Q: A tyrosine sits on a strand of the target, bacterial 7,8-dihydroneopterin aldolase, with a helix of a 71-residue minibinder resting against it. What makes a better binder for this site?

The target sequence is: MDKILMKGMQFYGYHGVLQEEQILGQPFIIDIELYLPLSGAGINDSIDQTVHYGMVYEDVKAIVETRRFDLIEALAETIATEVLLNYPIVEEIKVQIQKPQAPVKGIFSYMGVEITRKR

The starting binder is: GESERIFEAIIDVLLNPRPGVSAEEKIERMREEFSEVLGRPVSEEEAFRLLREHGRSAFVRVVNLRERERQ

The two are predicted to dock like this:
């Protein structure tokens, strides 16, 4: 199935179980894939037959920046649920959240979650 | 060098929180502090990059300091 890619979106947020995460905040990196047929929009050059990813970007930004969750699993679930609700043409969404500053000892680029939700 | 100055800048912002500051205001404060310590303009994109490169060690340092104070 065709998809729209929204990769490497960076936001500052206050998600996490540690008090320091909730008070001090950290950057999060969000990747989204929106699954929908794109042939109609492509053949007809019609915005009504696709999703305006600029609007999705602002919706995701608002969720990440203004809401607070203990678990990035819950953040991802909320993003998936709200995007599917607000953009009925989308059949499936994949959401990846990266936490590059995860307060875990070790050498890594990030910790994160990735979920897929269908309508 | 620059890396040490950026690390200390992140530490200073983390140790001096301002109540009620939005996420957008927090990243802007980071950007301003980085611009000052580097002596040149820093974009929001570069501020996120510097946080990705240096922020984890600074964040862990602050977490450890706060835990020791709690003990």
């Amino acid at each position: 199935m065709d998809k729209i890619l929204m990769k490497g979106m960076q936001f500052y947020g206050y998600h996490g179980v540690l008090q320091e995460e909730q008070i001090l905040g950290q950057p999060f990196i969000i990747d989204i894939e929106l699954y929908l047929p794109l042939s109609g929009a492509g053949i007809n050059d019609s915005i009504d037959q696709t999703v305006h990813y600029g609007m999705v970007y602002e919706d995701v930004k608002a969720i990440v920046e203004t809401r607070r969750f203990d678990l990035i699993e819950a953040l991802a679930e909320t993003i998936a649920t709200e995007v599917l609700l607000n953009y009925p043409i989308v059949e499936e969404i994949k959401v990846q959240i990266q936490k590059p500053q995860a307060p875990v000892k070790g050498i890594f680029s990030y910790m994160g979650v990735e979920i897929t939700r269908k309508r | 060098g620059e890396s040490e100055r950026i690390f200390e800048a992140i530490i200073d912002v983390l140790l001096n929180p301002r109540p009620g500051v939005s996420a957008e205001e927090k990243i802007e404060r980071m950007r301003e502090e980085f611009s000052e310590v580097l002596g040149r303009p820093v974009s929001e994109e570069e501020a996120f990059r510097l946080l990705r490169e240096h922020g984890r060690s600074a964040f862990v340092r602050v977490v450890n300091l706060r835990e020791r104070e709690r003990q």

A: Single and paired binder mutations offer clues, with each round compared against the incumbent, the best design so far. Every structure and binding effect here is computed, not measured.

Q: Round 1 is F48I, in helix 3, where the phenylalanine lies against target Q10, F11 and P27. Does it enhance binding?

A: No, it sharply reduces predicted binding, and no reliable bound arrangement emerges. A shorter, branched side chain probably cannot cover the strand surface as the flat ring does. The starting design stays.

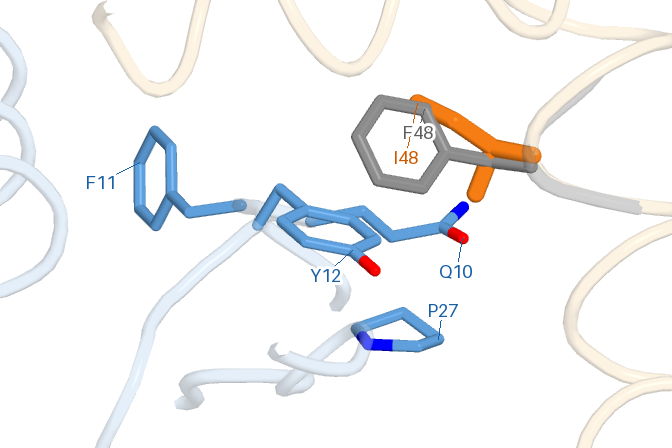
F48I laid onto the earlier pose beside target Q10, F11, Y12 and P27, with the old side chain gray, the new one orange and target residues blue. Here and below, any dashes link polar atoms that lie close in one sampled model; some don't hold up in repeat predictions, and the text doesn't count them.

Q: Round 2 is L51F, at a helix 3 leucine whose backbone hydrogen-bonds to target Q101. Does it favour or disfavour binding?

A: It strongly disfavours predicted binding, leaving the binder's placement uncertain. A backbone bond does not explain that, though the space may specifically suit leucine's shape.

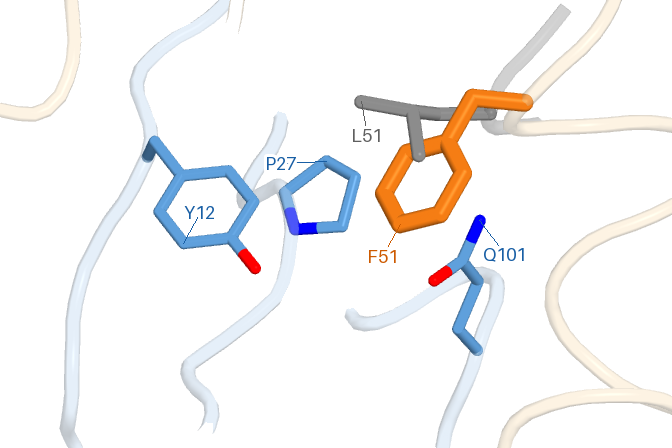
L51F near target Y12, P27 and Q101.

Q: Round 3 is A23F, in helix 2, where the alanine touches target Y12 and E65. Does the variant retain, exceed or fall short of the incumbent's binding?

A: It is predicted to fall far short, with no dependable complex. The helix probably sits too close to the target to admit a ring here.

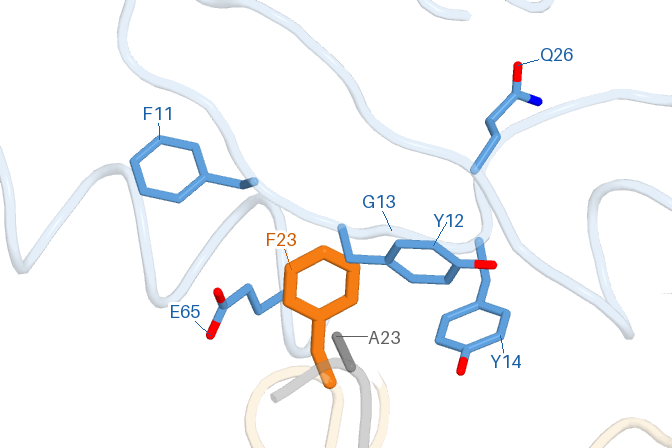
A23F laid onto the earlier pose, near target Y12, Y14 and E65.

Q: Round 4 is K26Q+F59Y. Binder K26 touches target Y12 and hydrogen-bonds to the L24 backbone, while binder F59 meets target E20, E21, L24 and P103. Does the variant hold on as well as before?

A: Yes, and even better in the prediction, so both mutations carry forward. Binder Q26 keeps the lysine's contacts. Y59 lies against target E21, L24, Q26, Q101 and P103 and hydrogen-bonds to the G25 backbone. Binder V21 gains a backbone bond to target Y14, while binder R66 loses its salt bridge to target E20. The added hydroxyl plausibly anchors the ring, but neither mutation is tested alone.

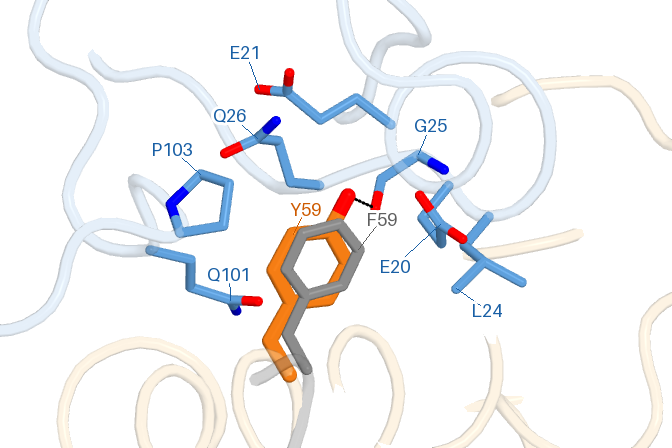
F59Y among target E21, L24, G25, Q26, Q101 and P103.

Q: Round 5 is P17G+R70M. P17, in a binder loop, grazes target I23 and L24. R70, in helix 3, hydrogen-bonds to target Q19 and forms a salt bridge with E20. Does the pair weaken the interaction?

A: No, the modelled interaction is essentially unaffected, and the incumbent stays. G17 brushes target I23, M70 finds no lasting partner, and binder R56 loses its bond to the target V104 backbone. New contacts may compensate: binder I10 and V13 reach target L24, and binder L14 reaches target E20.

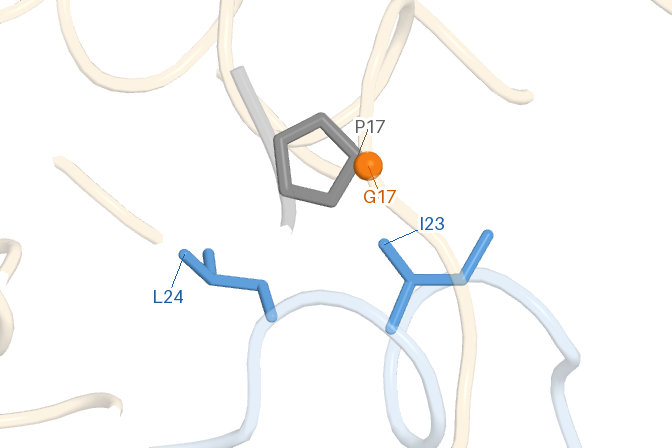
P17G beside target I23 and L24.

Q: Round 6 is I27N+R52H. I27, in helix 2, rests on target Y12, and R52, in helix 3, on target I29. Does this variant enhance binding?

A: No, computed binding drops steeply, without a trustworthy placement. Polar asparagine may be a poor cover for the tyrosine ring, though the histidine could also be responsible.

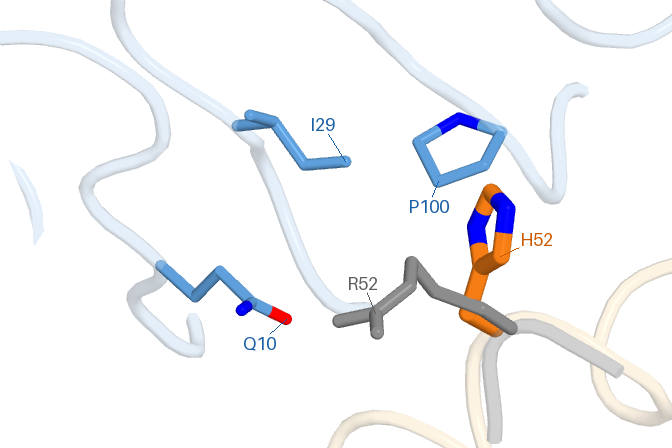
R52H laid onto the earlier pose, near target Q10, I29 and P100.

Q: Round 7 is L51T+R66H. Binder L51 has its backbone bond to target Q101, and R66, further along helix 3, touches target E20. Is binding favoured or disfavoured?

A: It is heavily disfavoured in the model, and no clear pose remains. Threonine is smaller than leucine and less suited to a helix, which may matter, but its effect cannot be separated from that of R66H.

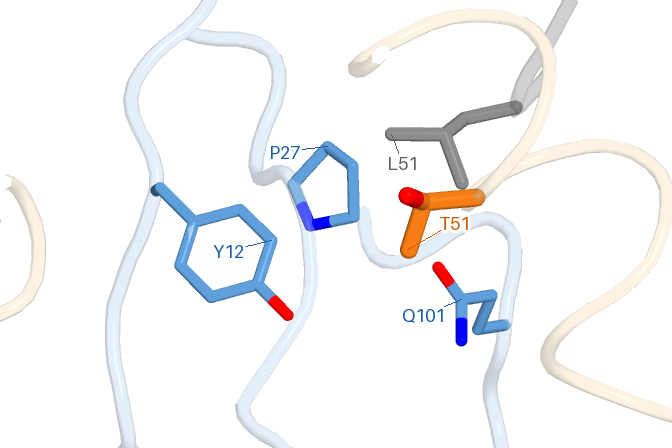
L51T near target Y12, P27 and Q101.

Q: Round 8 is R56E. This helix 3 arginine lies against target Q101 and F108 and hydrogen-bonds to the backbone of V104 and G106. Does the variant retain, exceed or fall short of the incumbent's binding?

A: It falls far short by prediction, with no credible docking. Arginine can donate hydrogen bonds to a loop's carbonyl oxygens, whereas the shorter, negative glutamate cannot and probably repels them.

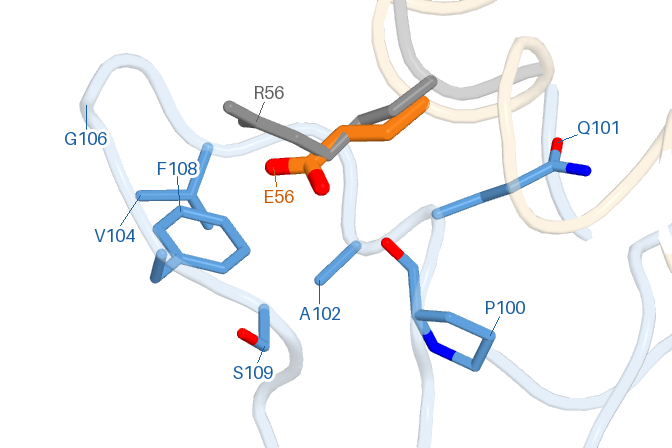
R56E laid onto the earlier pose, near target Q101, V104, G106 and F108.

Q: Round 9 is L51A+R56N, changing two binder residues that bond to that same target loop. Does it still hold on as well?

A: No, it is expected to hold far less well, and its position is unresolved. Asparagine can donate hydrogen bonds but probably lacks arginine's reach, and alanine may leave a gap. Either could account for the loss.

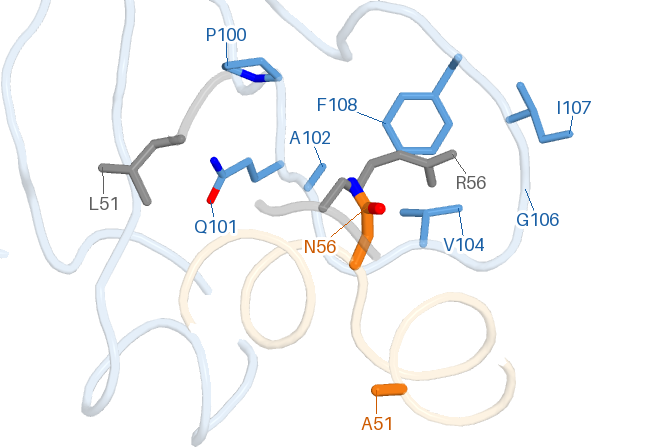
L51A+R56N near target Q101, V104, G106 and F108.

Q: Round 10 is F48G, at the ring that covers target Q10, F11 and P27. Does it weaken the interaction?

A: Yes, it greatly weakens the predicted interaction, and no convincing complex forms. As with F48I, the missing ring is a likely cause, and glycine may also loosen the helix.

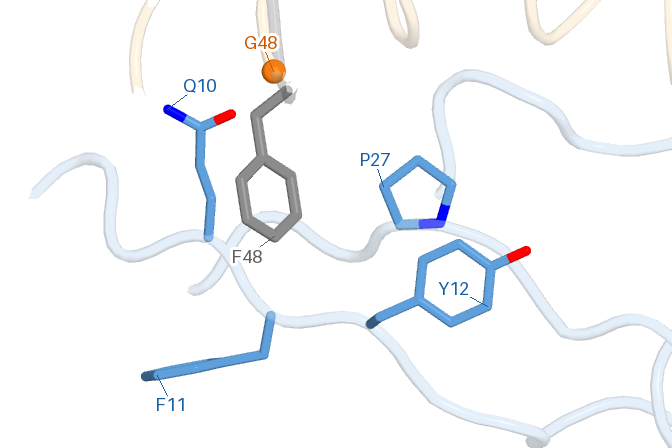
F48G laid onto the earlier pose, beside target Q10, F11, Y12 and P27.

Q: Round 11 is I27V+F48V, at binder residues touching target Y12 and the Q10, F11 and P27 patch, respectively. Does it enhance binding?

A: No, predicted binding is much reduced, with no settled arrangement. Both positions remain hydrophobic, which suggests that size and shape matter too. That fits the other F48 variants, although I27V may contribute.

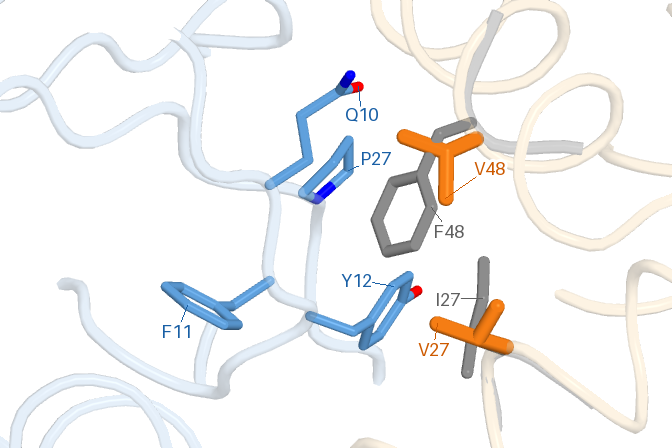
I27V+F48V laid onto the earlier pose, beside target Q10, F11, Y12 and P27.

Q: Round 12 is A23F again, now alongside Q26 and Y59 in the binder. The alanine still touches target Y12 and E65. Does the mutation favour binding here?

A: It strongly disfavours computed binding, again without a reliable pose. The mutations elsewhere apparently make no extra room at this spot.

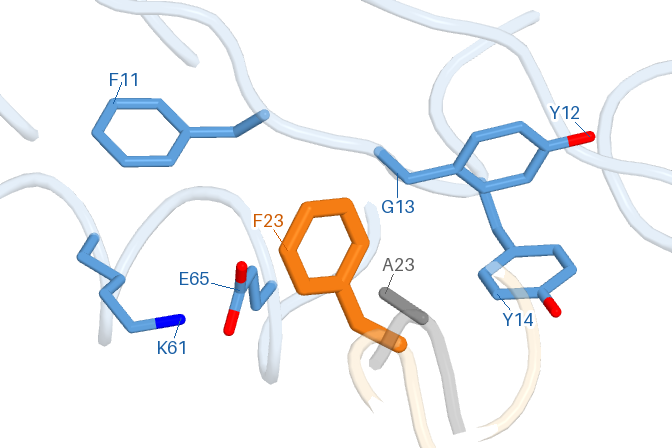
A23F laid onto the earlier pose, near target Y12, Y14, K61 and E65.

Q: Round 13 is R56V+R70P. Binder R56 bonds to the target loop at V104 and G106, and binder R70 to target Q19 and E20. Is the incumbent's binding retained, exceeded or missed?

A: It is missed by a wide predicted margin, and the binder cannot be placed with confidence. Valine's side chain makes no hydrogen bonds, and proline may disturb the helix end. Rounds 5 and 8 point toward R56V as the larger problem, but only by inference.

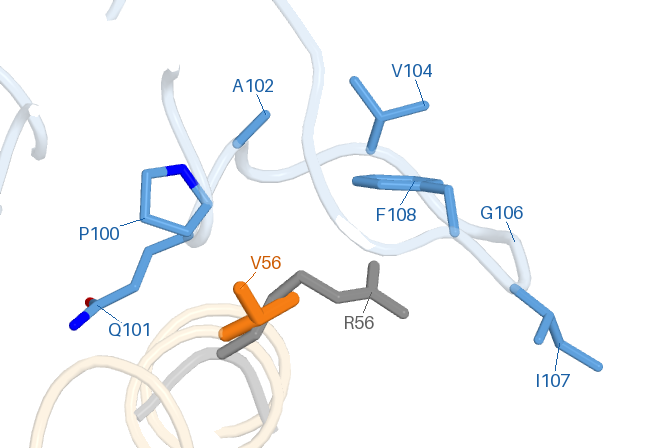
R56V laid onto the earlier pose, near target Q101, V104, G106 and F108.

Q: Round 14 is R52I, where the arginine leans on target I29. Does the variant hold on as well as before?

A: Yes, and it is predicted to hold better, becoming the incumbent. I52 nestles among target Q10, P27, I29 and P100, and binder L51 now touches target Y12. This largely nonpolar patch seems to prefer a compact hydrocarbon to a long, charged side chain.

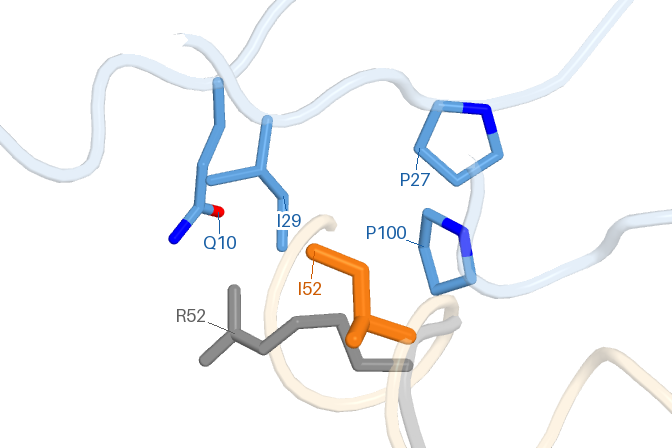
R52I among target Q10, P27, I29 and P100.

Q: Round 15 is V21I+R61Y. V21, in a binder loop, bonds through its backbone to target Y14, while R61, in helix 3, has no persistent target contact. Does the pair weaken the interaction?

A: No, the modelled interaction tightens, and both mutations are kept. I21 makes the same backbone bond, and Y61 has no steady partner on the target, so the contacts do not explain the gain.

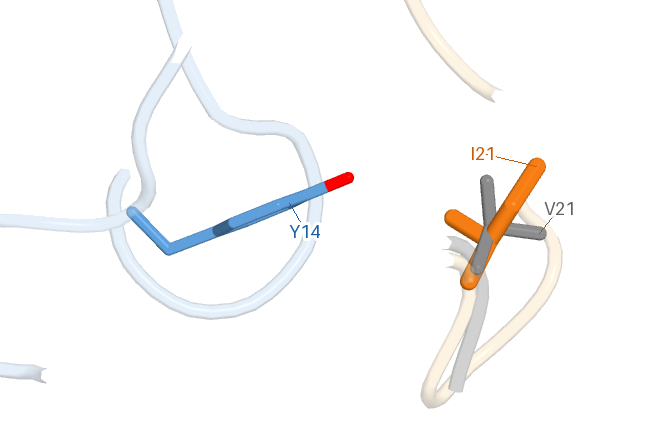
V21I beside target Y14.

Q: Round 16 is A47V+I52R. Binder A47, in helix 3, makes no stable target contact, and binder I52 meets target Q10, P27, I29 and P100. Does this enhance binding?

A: No, it reduces predicted binding, and the incumbent stands. V47 stays out of contact. R52 hydrogen-bonds to target Q10 and touches P100, but gives up P27 and I29. Binder F48 loses target F11, and binder L51 and R56 lose their bond and packing, respectively, with target Q101. Together with round 14, this suggests that the new hydrogen bond does not repay the lost nonpolar fit, though A47V is not tested alone.

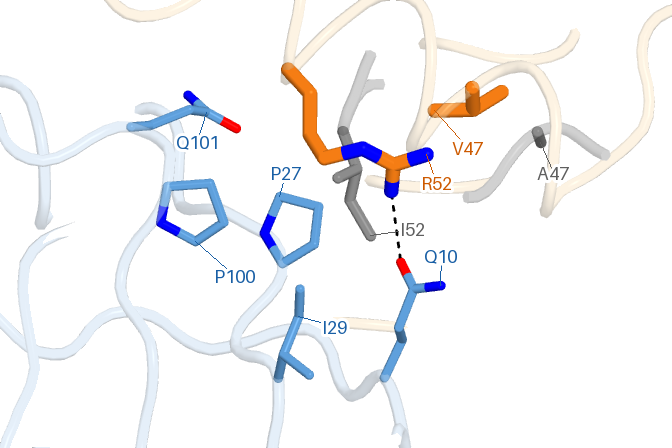
A47V+I52R with target Q10, P27, I29, P100 and Q101.

Q: Round 17 is V60L+R66L, both in helix 3. V60 only skims target A102 and P103, while R66 touches target E20 and, in this incumbent, forms a salt bridge with it. Is binding favoured or disfavoured?

A: It is favoured in the prediction, and this becomes the incumbent. L60 settles onto target P103 and L66 onto target L24. Binder E67 gains packing and a backbone hydrogen bond with target E20, while binder Y59 loses target E21. Broader nonpolar contact plausibly outweighs the salt bridge, with the credit belonging to the pair.

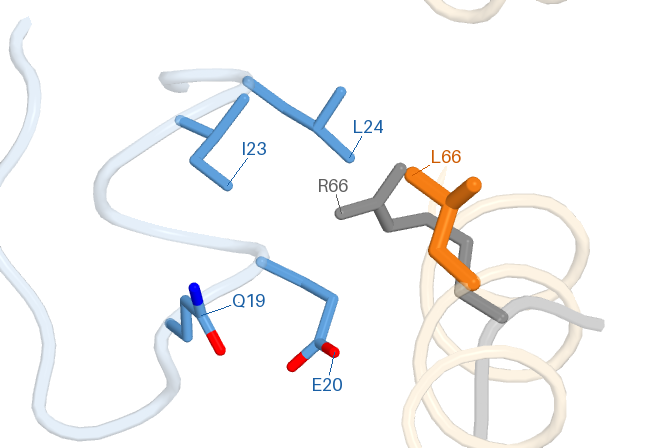
R66L near target Q19, E20, I23 and L24.

Q: Round 18 is F7A+M30Y. F7, in helix 1, has no regular contact with the target, and M30, in helix 2, just reaches target Y12. Does the variant retain, exceed or fall short of the incumbent's binding?

A: It is predicted to exceed it, and both mutations are kept. Y30 lies against target Y12 and A7 remains out of contact, while binder Q26 loses its bond to the target L24 backbone. Contact between the two aromatic rings is a plausible reason, although F7A may play a part.

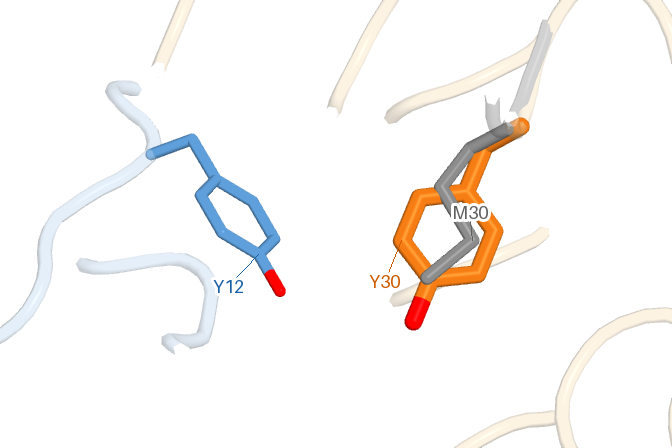
M30Y beside target Y12.

Q: Which design is best overall?

A: The one carrying F7A+V21I+K26Q+M30Y+R52I+F59Y+V60L+R61Y+R66L. Its predicted binding is far better than the starting design's, and its interface is modelled with confidence.

Its sequence is: GESERIAEAIIDVLLNPRPGISAEEQIERYREEFSEVLGRPVSEEEAFRLLIEHGRSAYLYVVNLLERERQ

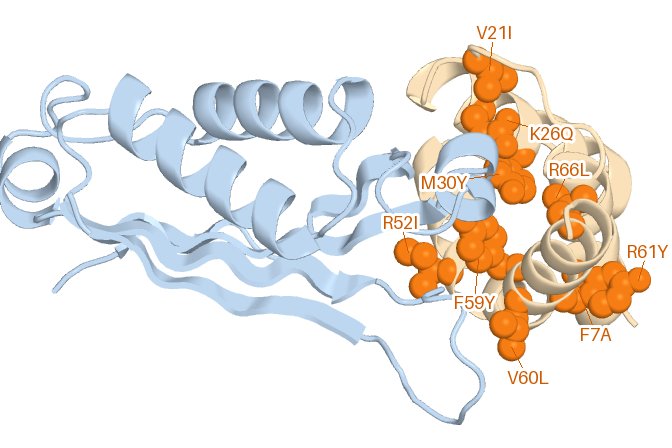
The whole final complex, with the target pale blue, the binder pale orange and side chains that differ from the start as orange spheres.

Q: What does this target want from a binder?

A: The predictions favour surrounding target Y12 with binder Q26, I27, Y30, F48 and L51, plus a small alanine at 23. On the neighbouring strand surface, they favour an aromatic ring at binder position 48 and a compact hydrophobe at 52. The target loop from Q101 to F108 suits a long hydrogen-bond donor, binder R56. Binder Y59 combines ring packing with a bond to the target G25 backbone, and leucines at binder 60 and 66 cover target P103 and L24. Support for binder Q26, I27, Y30, Y59, L60 and L66 comes only from paired mutations.

In the binder, the predictions argue against bulk at 23, losing the ring at 48, phenylalanine at 51, a return to arginine at 52 and negative charge at 56. Shorter side chains at 27, 51 and 56 also fare badly in the combinations tried.